A minibinder against the flagellar protein FliS

Target, FliS from Alphaproteobacteria: MNKYVGKQAYRNSAVSTPRIEDAHGAITVCLDTLLHNLKILADGPDQTSELYGKITSKCLTALYILQTSLDFEKGGVISDNLFKLYEYVKYQVLATSKKEAANLDQAIEVVTEITTTWRSIS

Starting binder, 88 residues: MDEEIKKILKKLRVFRKIYKEYKKANFSEEGLKKIIEEAKKKGEEEEVEDLEKIIEKELKNVTNEEERKKKIKEFMVIIMGLIIYDGL

In silico complex, binder last:
Amino acid sequence: MNKYVGKQAYRNSAVSTPRIEDAHGAITVCLDTLLHNLKILADGPDQTSELYGKITSKCLTALYILQTSLDFEKGGVISDNLFKLYEYVKYQVLATSKKEAANLDQAIEVVTEITTTWRSIS
Amino acid sequence: MDEEIKKILKKLRVFRKIYKEYKKANFSEEGLKKIIEEAKKKGEEEEVEDLEKIIEKELKNVTNEEERKKKIKEFMVIIMGLIIYDGL
């Protein structure tokens, strides 16, 4: 559903009350999932295993949701900055899967800072 | 770590400090203005500039005190991506 239709639905109240705490909770789950699986990746699991593919997929799925959740119109430069942080994390995950130089510890630091900030506004 | 990423992380840490004090000030607009000015005095002007500009833009034609308070509070949460929830 695009944001214009969503705004109409708020006014009409049919689906009506996506509350801030519901959205906050959904983003929190995505951040927690991302952070959890990043830590597993940083432990260096067997890259030939089926589990590795699942861990990587969970990271990329969480990143997709987090990046597409951003409101660039209202957030402006702040949303641009969050997007850049998620891009940085995504790059480290992809580099790891390609067996290229990556810094997953720094990716974990980035997601930790985002998660801490997000939880602080609850 | 990339210099740009480091700058963004510092902005997040400053935002957390501002929001914590804003909450302690009972989400007062006057309280927020004082908090931002104190951050500038501590050398954090670059870190708060974008937040300050966006708040000024959103409040440009809003004169009702209760409506201003509601918009600021909503916006501090929305900045971190809350609005996209409508599309989920």

The site was mostly helical. Binder helix 1 lay across target residues from Asn81 to Tyr88 and on to Ile121, while helices 3 and 4 and the tail sat around the target's Ser69 to Ile78 stretch. Every structure and binding effect described here was computed, not measured. Each variant was compared with its parent sequence, the best design up to that point.

The first variant was R16S/L51N/Y85N. Binder Arg16 had formed a salt bridge with target Glu113 and a hydrogen bond with Thr117; binder Leu51 had grazed target Ile78, and Tyr85 had rested on target Pro18. The predicted verdict was destabilizing for binding. Ser16 only brushed the target and Asn85 had no stable contact. Serine lacks arginine's reach and charge, a likely part of the cost.

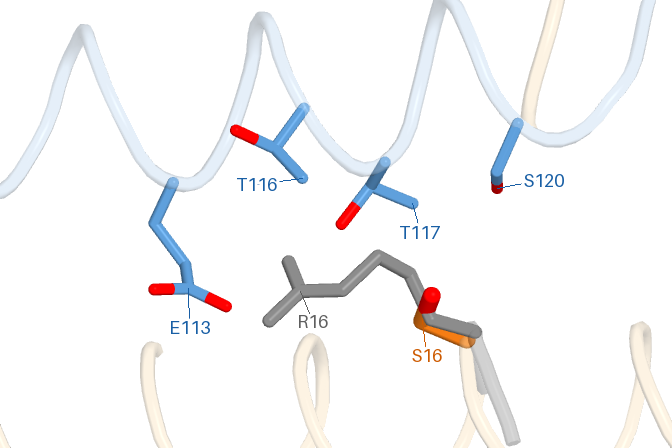
R16S near target Glu113, Thr116, Thr117 and Ser120, with the old side chain gray, the new one orange and target residues blue. The close-ups each come from a single predicted structure, whose polar contacts are dashed; the description keeps to bonds found in a majority of the models.

In L51V/M76L/I83T, binder Leu51 and Met76 had only skimmed target Ile78 and Ile121, and Ile83 had packed against target Asp71. Introduced into the parent sequence, the set produced no net change in predicted binding. Thr83 kept the contact with target Asp71 and added Leu70, while the two conservative substitutions stayed peripheral.

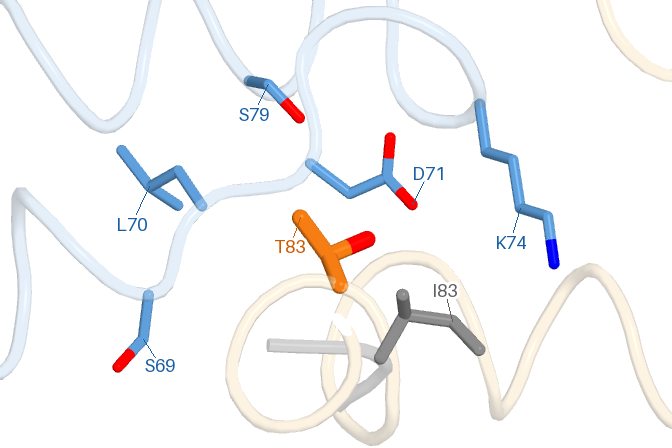
I83T beside target Ser69, Leu70 and Asp71.

M1L/L9Y/M76L replaced binder Met1, which lay against target Gln106, Leu9, which nestled among target Leu85, Val110 and Glu113, and the peripheral Met76. These substitutions severely impaired predicted binding. No reliable complex emerged. Since M76L had been tolerated before, suspicion fell on the other two, especially the bulky tyrosine in a leucine's place.

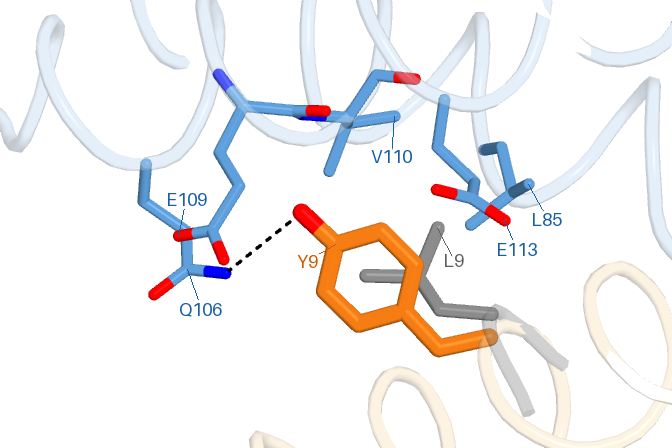
L9Y with target Leu85, Val110 and Glu113.

D50Y/I54V/D86V altered binder Asp50 and Ile54, which touched target Val77 and Ile78 respectively, and Asp86, which had no lasting partner. The change was computed to be destabilizing. Tyr50 covered both target residues, but Val54 lost contact, the binder shifted, and its Phe15 and Ile79 lost packing. The repositioning may have cost more than the ring gained.

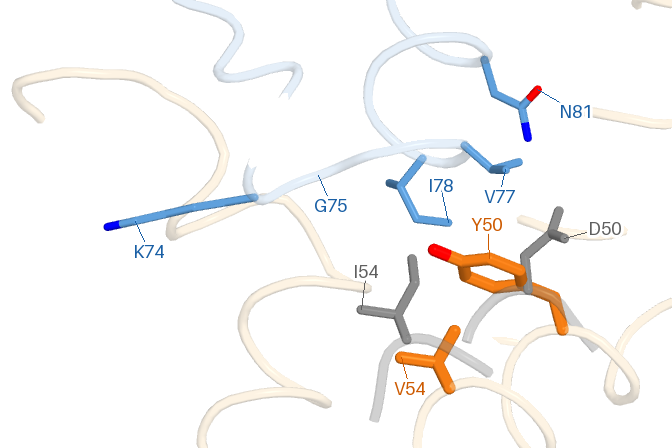
D50Y and I54V near target Val77 and Ile78.

In F75L/V77A/L82I, binder Phe75 had leaned on target Lys74, Val77 had grazed target Trp118 and Ile121, and Leu82 had packed against target Ala23 and Trp118. The variant brought neither gain nor loss in predicted binding. Leu75 still met target Lys74, while Ile82 merely brushed target Ser69, suggesting that the leucine's packing at 82 was dispensable.

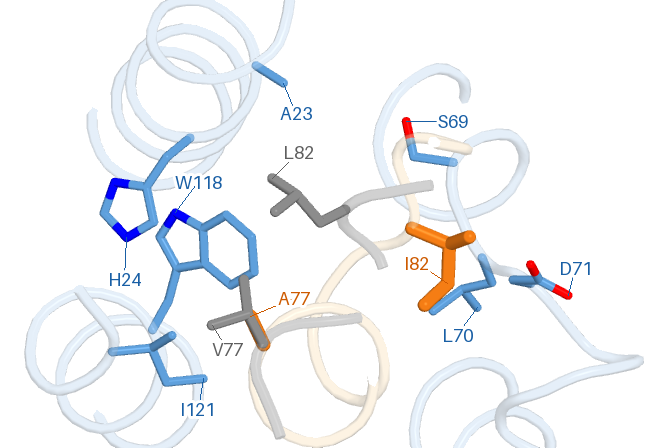
L82I and V77A with target Ala23, Ser69, Trp118 and Ile121.

E4R/Y19Q/F75K changed binder Glu4, salt-bridged to target Lys84, Tyr19, which lay over target Ser120 and Ile121, and Phe75, beside target Lys74. Together they greatly weakened modelled binding. Gln19 hydrogen-bonded to target Ser120 and Lys75 to the backbone of target Lys74, but the salt bridge was gone. Placing positive charges near two target lysines was probably unfavorable.

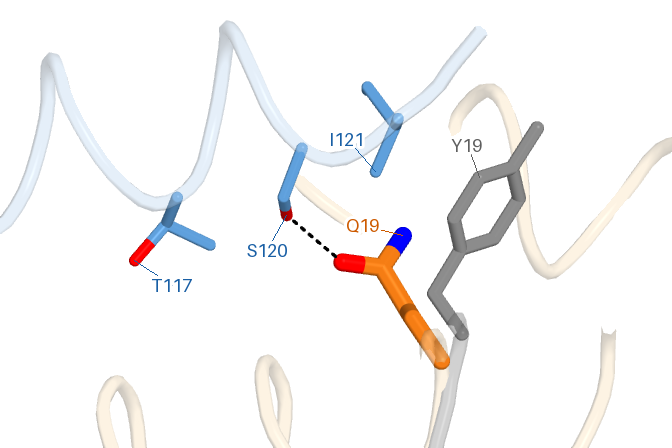
Y19Q beside target Thr117, Ser120 and Ile121.

K11N/K23T/F75E replaced binder Lys11 and Lys23, in light contact with target Asn81 and Ser122, and again Phe75, on target Lys74. The prediction was destabilizing. Glu75 formed no lasting pair with that lysine, the binder moved, and its Met80 left target Trp118. With both charges now tried, position 75 seemed to prefer a nonpolar side chain.

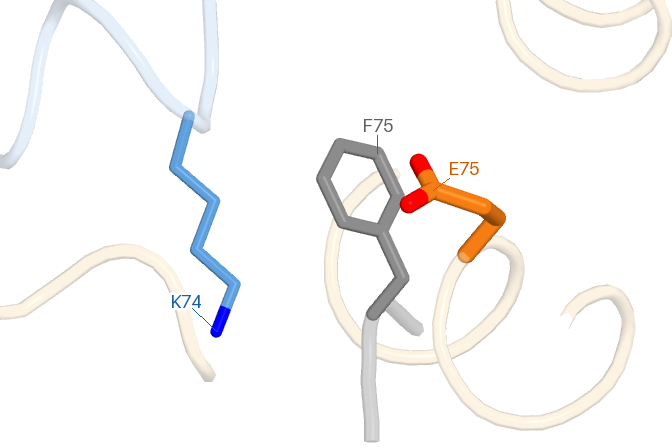
F75E next to target Lys74.

In I5L/Y19K/M80W, binder Ile5 had packed on target Leu85 and Tyr88, Tyr19 on target Ser120 and Ile121, and Met80 among target Leu82, Thr117, Trp118 and Ile121. The set caused a large loss of predicted binding. Leu5 kept its partners, but Lys19 made only glancing contact and Trp80 lay against target Ile78 instead. Tryptophan was probably too large for the methionine's pocket.

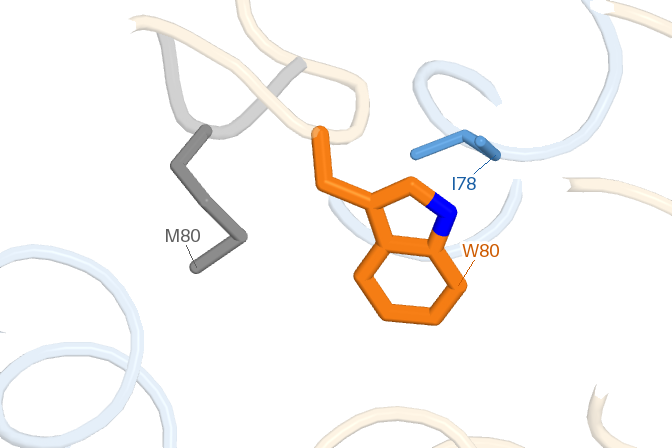
M80W and target Ile78, with the old binder superimposed on the new pose.

E58N/M76F/L82D involved binder Glu58, which had no regular contact, Met76, at the edge of target Ile121, and Leu82, against target Ala23 and Trp118. It improved predicted binding and became the parent sequence. Asn58 hydrogen-bonded to the backbone of target Lys74, and Asp82 made a backbone-to-backbone hydrogen bond with target Ser69, despite the like charge of target Asp71 nearby. Phe76 stayed peripheral. The new bonds plausibly anchored this target stretch, though no substitution was tested alone.

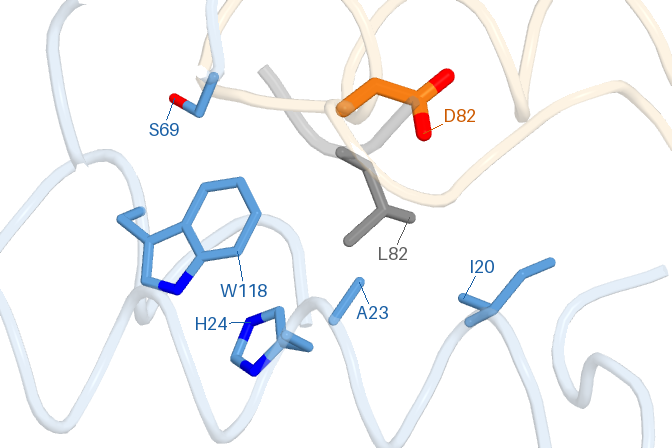
L82D among target Ala23, Ser69 and Trp118.

I5Y/R16N/Y19L changed three helix 1 residues: Ile5 on target Leu85 and Tyr88, Arg16 on target Glu113, Thr116, Thr117 and Ser120, and Tyr19 on target Ser120 and Ile121. The computed effect was strongly destabilizing. Leu19 kept its contacts, and Asn16 hydrogen-bonded to target Glu113 and Thr117, but the salt bridge disappeared. Both Tyr5 and binder Leu9 lost target Leu85. Neutral hydrogen bonds apparently could not offset the lost charge pair and packing.

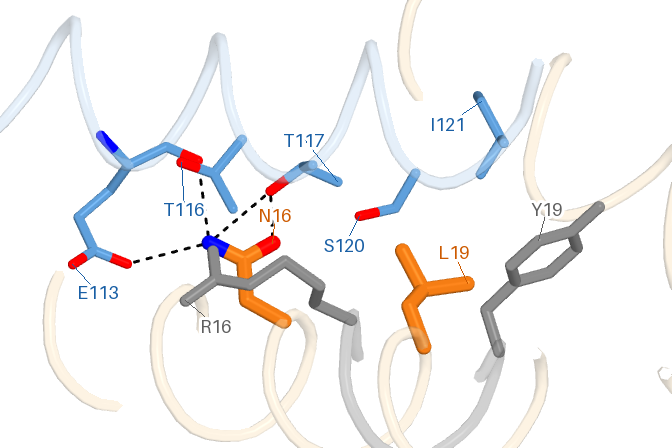
R16N and Y19L facing target Glu113, Thr117, Ser120 and Ile121.

I5W/L9S/Y85V replaced binder Ile5 and Leu9, which shared target Leu85, and Tyr85, which by now had no stable contact. It produced a steep drop in predicted binding. The binder could not be placed with confidence. A much larger residue beside a small polar one probably spoiled the fit to this hydrophobic patch.

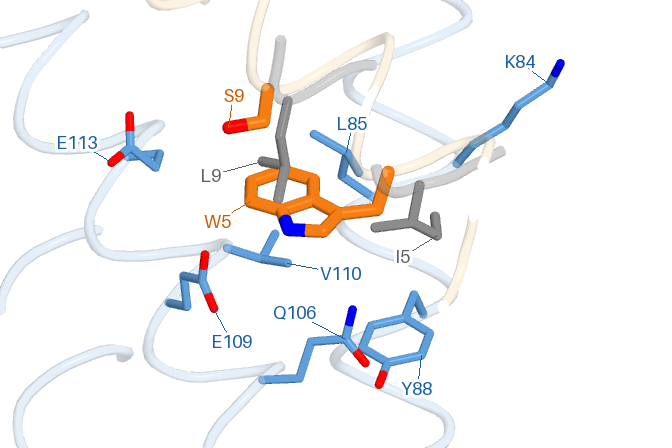
I5W and L9S with target Leu85, Tyr88, Val110 and Glu113.

In I54V/F75L/Y85F, binder Ile54 had packed on target Gly75, Gly76 and Ile78, Phe75 had skimmed target Lys74 and Ile78, and Tyr85 was unengaged. The substitutions strengthened modelled binding and were carried forward as the new parent sequence. Val54 retained target Gly75 and Ile78, Phe85 reached target Lys7, and binder Asn58 now also packed on target Lys74. Smaller side chains may have let the target loop settle closer. I54V had earlier appeared in a weaker variant, so any benefit from it likely depended on context.

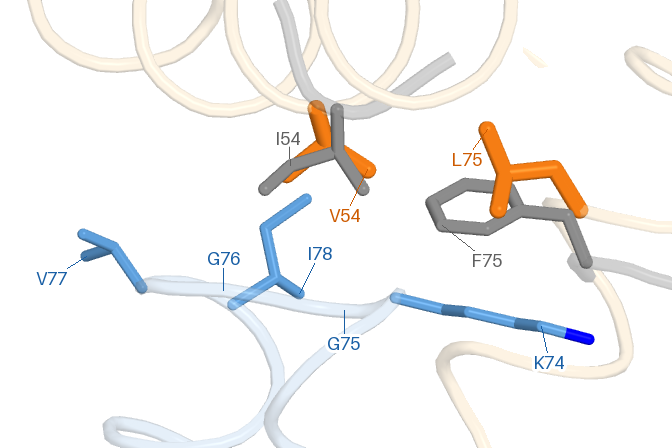
I54V and F75L along target Lys74 to Ile78.

D2M/L9V/L51Q altered the unengaged binder Asp2, Leu9 on target Leu85, Val110 and Glu113, and Leu51, now packed on target Ile78. It was predicted to be highly destabilizing. The binder shifted, and although Met2 found target Tyr88 and Gln106, Val9 kept only target Glu113 and Gln51 lost contact. Valine was probably too short to reach the hydrophobic patch.

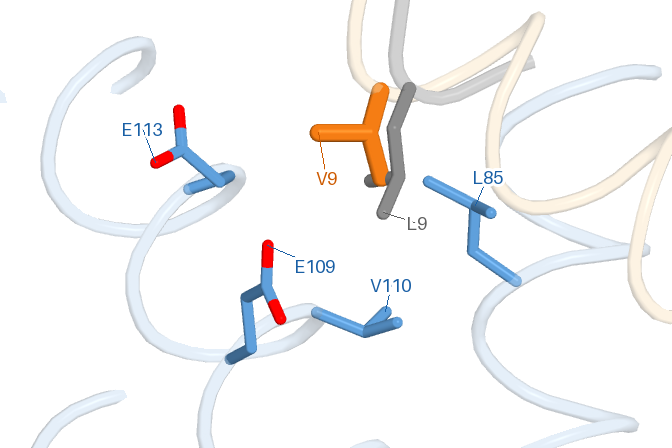
L9V opposite target Leu85, Val110 and Glu113.

L9Y/L51D/K57L changed the same two binder leucines, along with Lys57, which hydrogen-bonded to the backbone of target Glu73. Predicted binding fell sharply. Tyr9 hydrogen-bonded to target Glu109 but lost target Leu85, Asp51 scarcely reached target Ile78, and Leu57 had no partner. A hydrogen bond seemed poor compensation for the packing of two leucines.

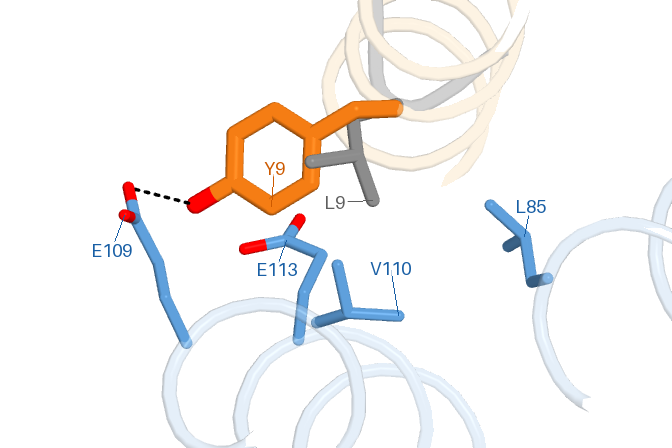
L9Y with target Leu85, Glu109, Val110 and Glu113.

In K57V/D82E/D86E, binder Lys57 had bonded to the backbone of target Glu73, Asp82 to that of target Ser69, and Asp86 had grazed target Arg11. The variant left predicted binding essentially unchanged. Glu82 kept the backbone bond, which needs no particular side chain, and stayed near target Asp71. Val57 and Glu86 made no lasting contact, so the lysine's bond was evidently expendable.

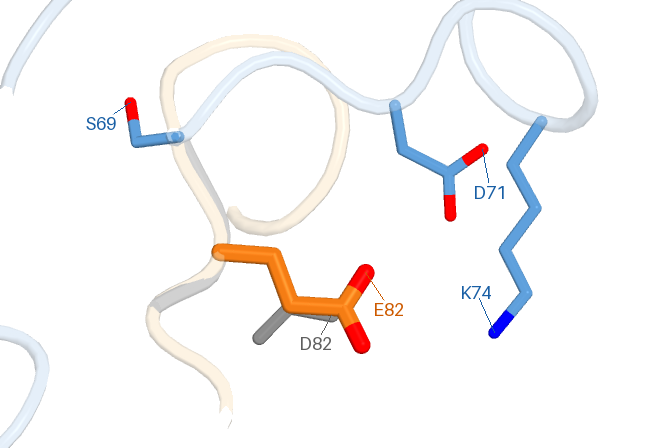
D82E near target Ser69, Asp71 and Lys74.

Y19I/K57N/M80F replaced binder Tyr19, on target Ser120 and Ile121, Lys57, at target Glu73, and Met80, in the pocket beside target Trp118. The computed verdict was neutral. Ile19 preserved the packing and Asn57 only brushed its partner. Phe80 kept the methionine's contacts and added target Ile114, suggesting that the pocket had room for a phenyl ring.

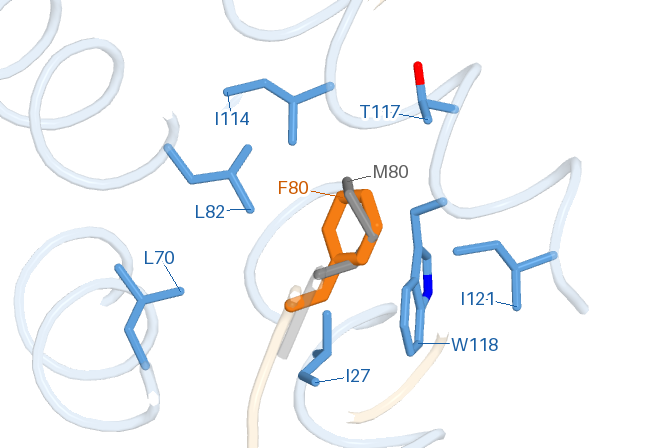
M80F among target Leu82, Ile114, Thr117, Trp118 and Ile121.

In V54F/F85I/D86L, binder Val54 had sat on target Gly75 and Ile78, Phe85 on target Lys7, and Asp86 lightly on target Arg11. The set produced a large loss in modelled binding. Phe54 added target Lys74, but binder Asn58 lost its hold on that residue and Leu51 left target Ile78. Ile85 and Leu86 were unengaged. The ring probably crowded its neighbors off the loop.

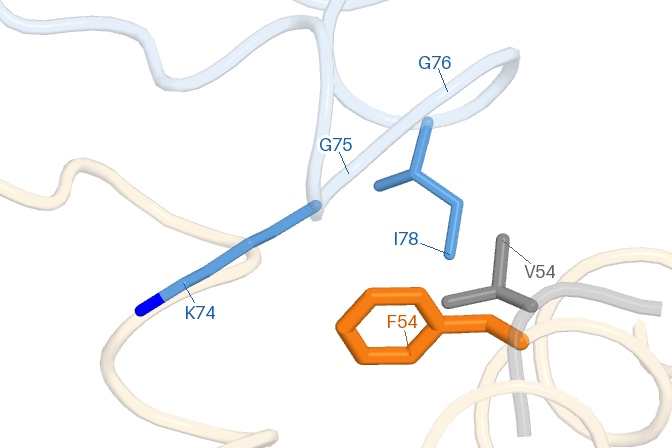
V54F against target Lys74, Gly75 and Ile78.

D2E/I79R/G81R changed the free binder Asp2, Ile79 on target Ile78, and Gly81, which lay near target Ile27, Ser69 and Trp118. It badly impaired predicted binding. Glu2 hydrogen-bonded to target Tyr88, but both arginines made only slight contact, the binder moved, and its Leu51 and Met80 lost target Ile78 and Thr117 respectively. Long charged side chains likely fitted poorly in this largely nonpolar area.

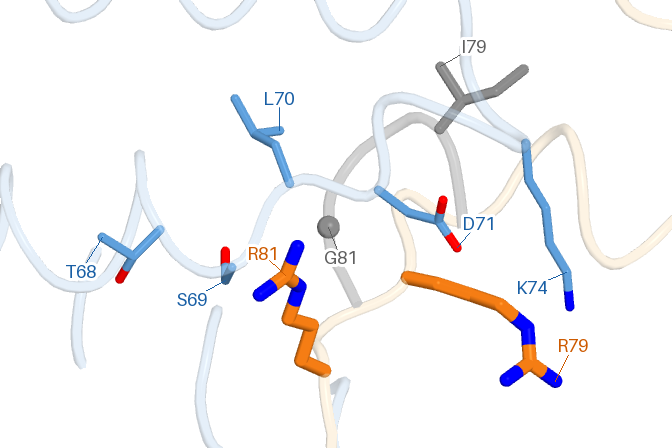
I79R and G81R near target Ser69, Leu70, Asp71 and Lys74, with the old binder superimposed on the new pose.

D2V/R16F/I84K replaced binder Asp2, without a partner, Arg16, bonded to target Glu113 and Thr117, and Ile84, which skimmed target Pro18. The prediction was strongly destabilizing. Val2 and Lys84 contributed little contact. Phe16 packed on target Thr117, Trp118 and Ile121 in a shifted complex, while binder Phe15 and Met80 lost target Thr117. The arginine's polar bonds had probably helped position helix 1.

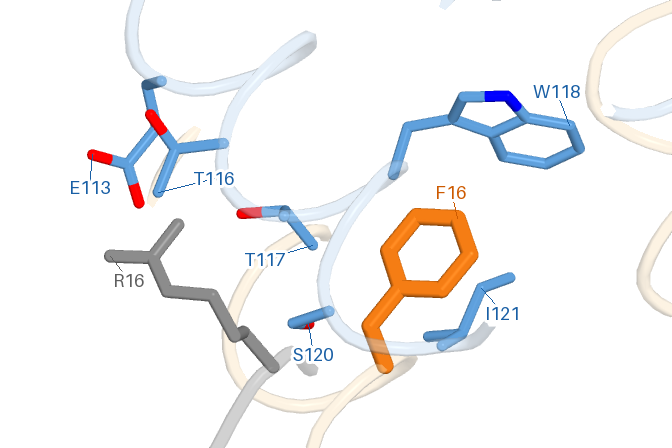
R16F with target Glu113, Thr117, Trp118 and Ile121.

The best design carried I54V/E58N/F75L/M76F/L82D/Y85F. It had a confidently modelled interface and was predicted to bind far better than the starting sequence.

Final binder: MDEEIKKILKKLRVFRKIYKEYKKANFSEEGLKKIIEEAKKKGEEEEVEDLEKVIEKNLKNVTNEEERKKKIKELFVIIMGDIIFDGL

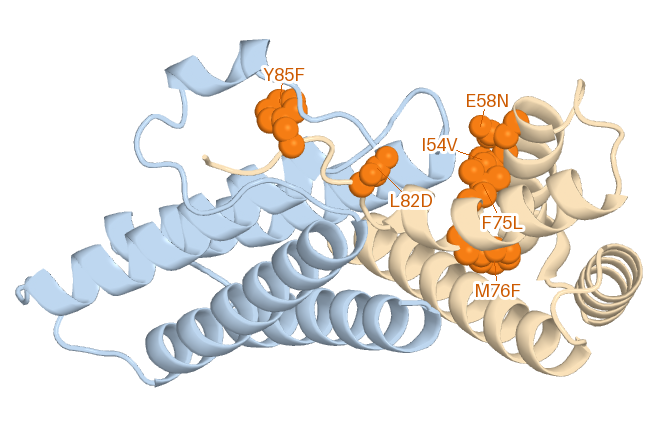
The final complex, with the target pale blue, the binder pale orange and side chains that differ from the start as orange spheres.

The predictions favored a binder whose first helix kept Ile5 and Leu9 against target Leu85, Tyr88 and Val110, and Arg16 against target Glu113 and Thr117. Every variant that altered one of these three fared worse, although each carried other substitutions too. Binder Ile8, Leu12, Arg13 and Phe15 completed that face but were never varied. Binder position 19 accepted tyrosine or isoleucine over target Ile121, and position 80 accepted methionine or phenylalanine beside target Trp118.

Around the target's Ser69 to Ile78 stretch, the predictions favored modest nonpolar side chains at binder positions 51, 54, 75 and 79, with backbone-directed hydrogen bonds from Asn58 and from position 82, where aspartate and glutamate both served. Binder Phe85 added a contact with target Lys7, and position 57 was tolerant. They argued against tryptophan at 80, phenylalanine at 54, polar residues at 51, charges at 75, arginines at 79 and 81, and a positive charge at 4, facing target Lys84.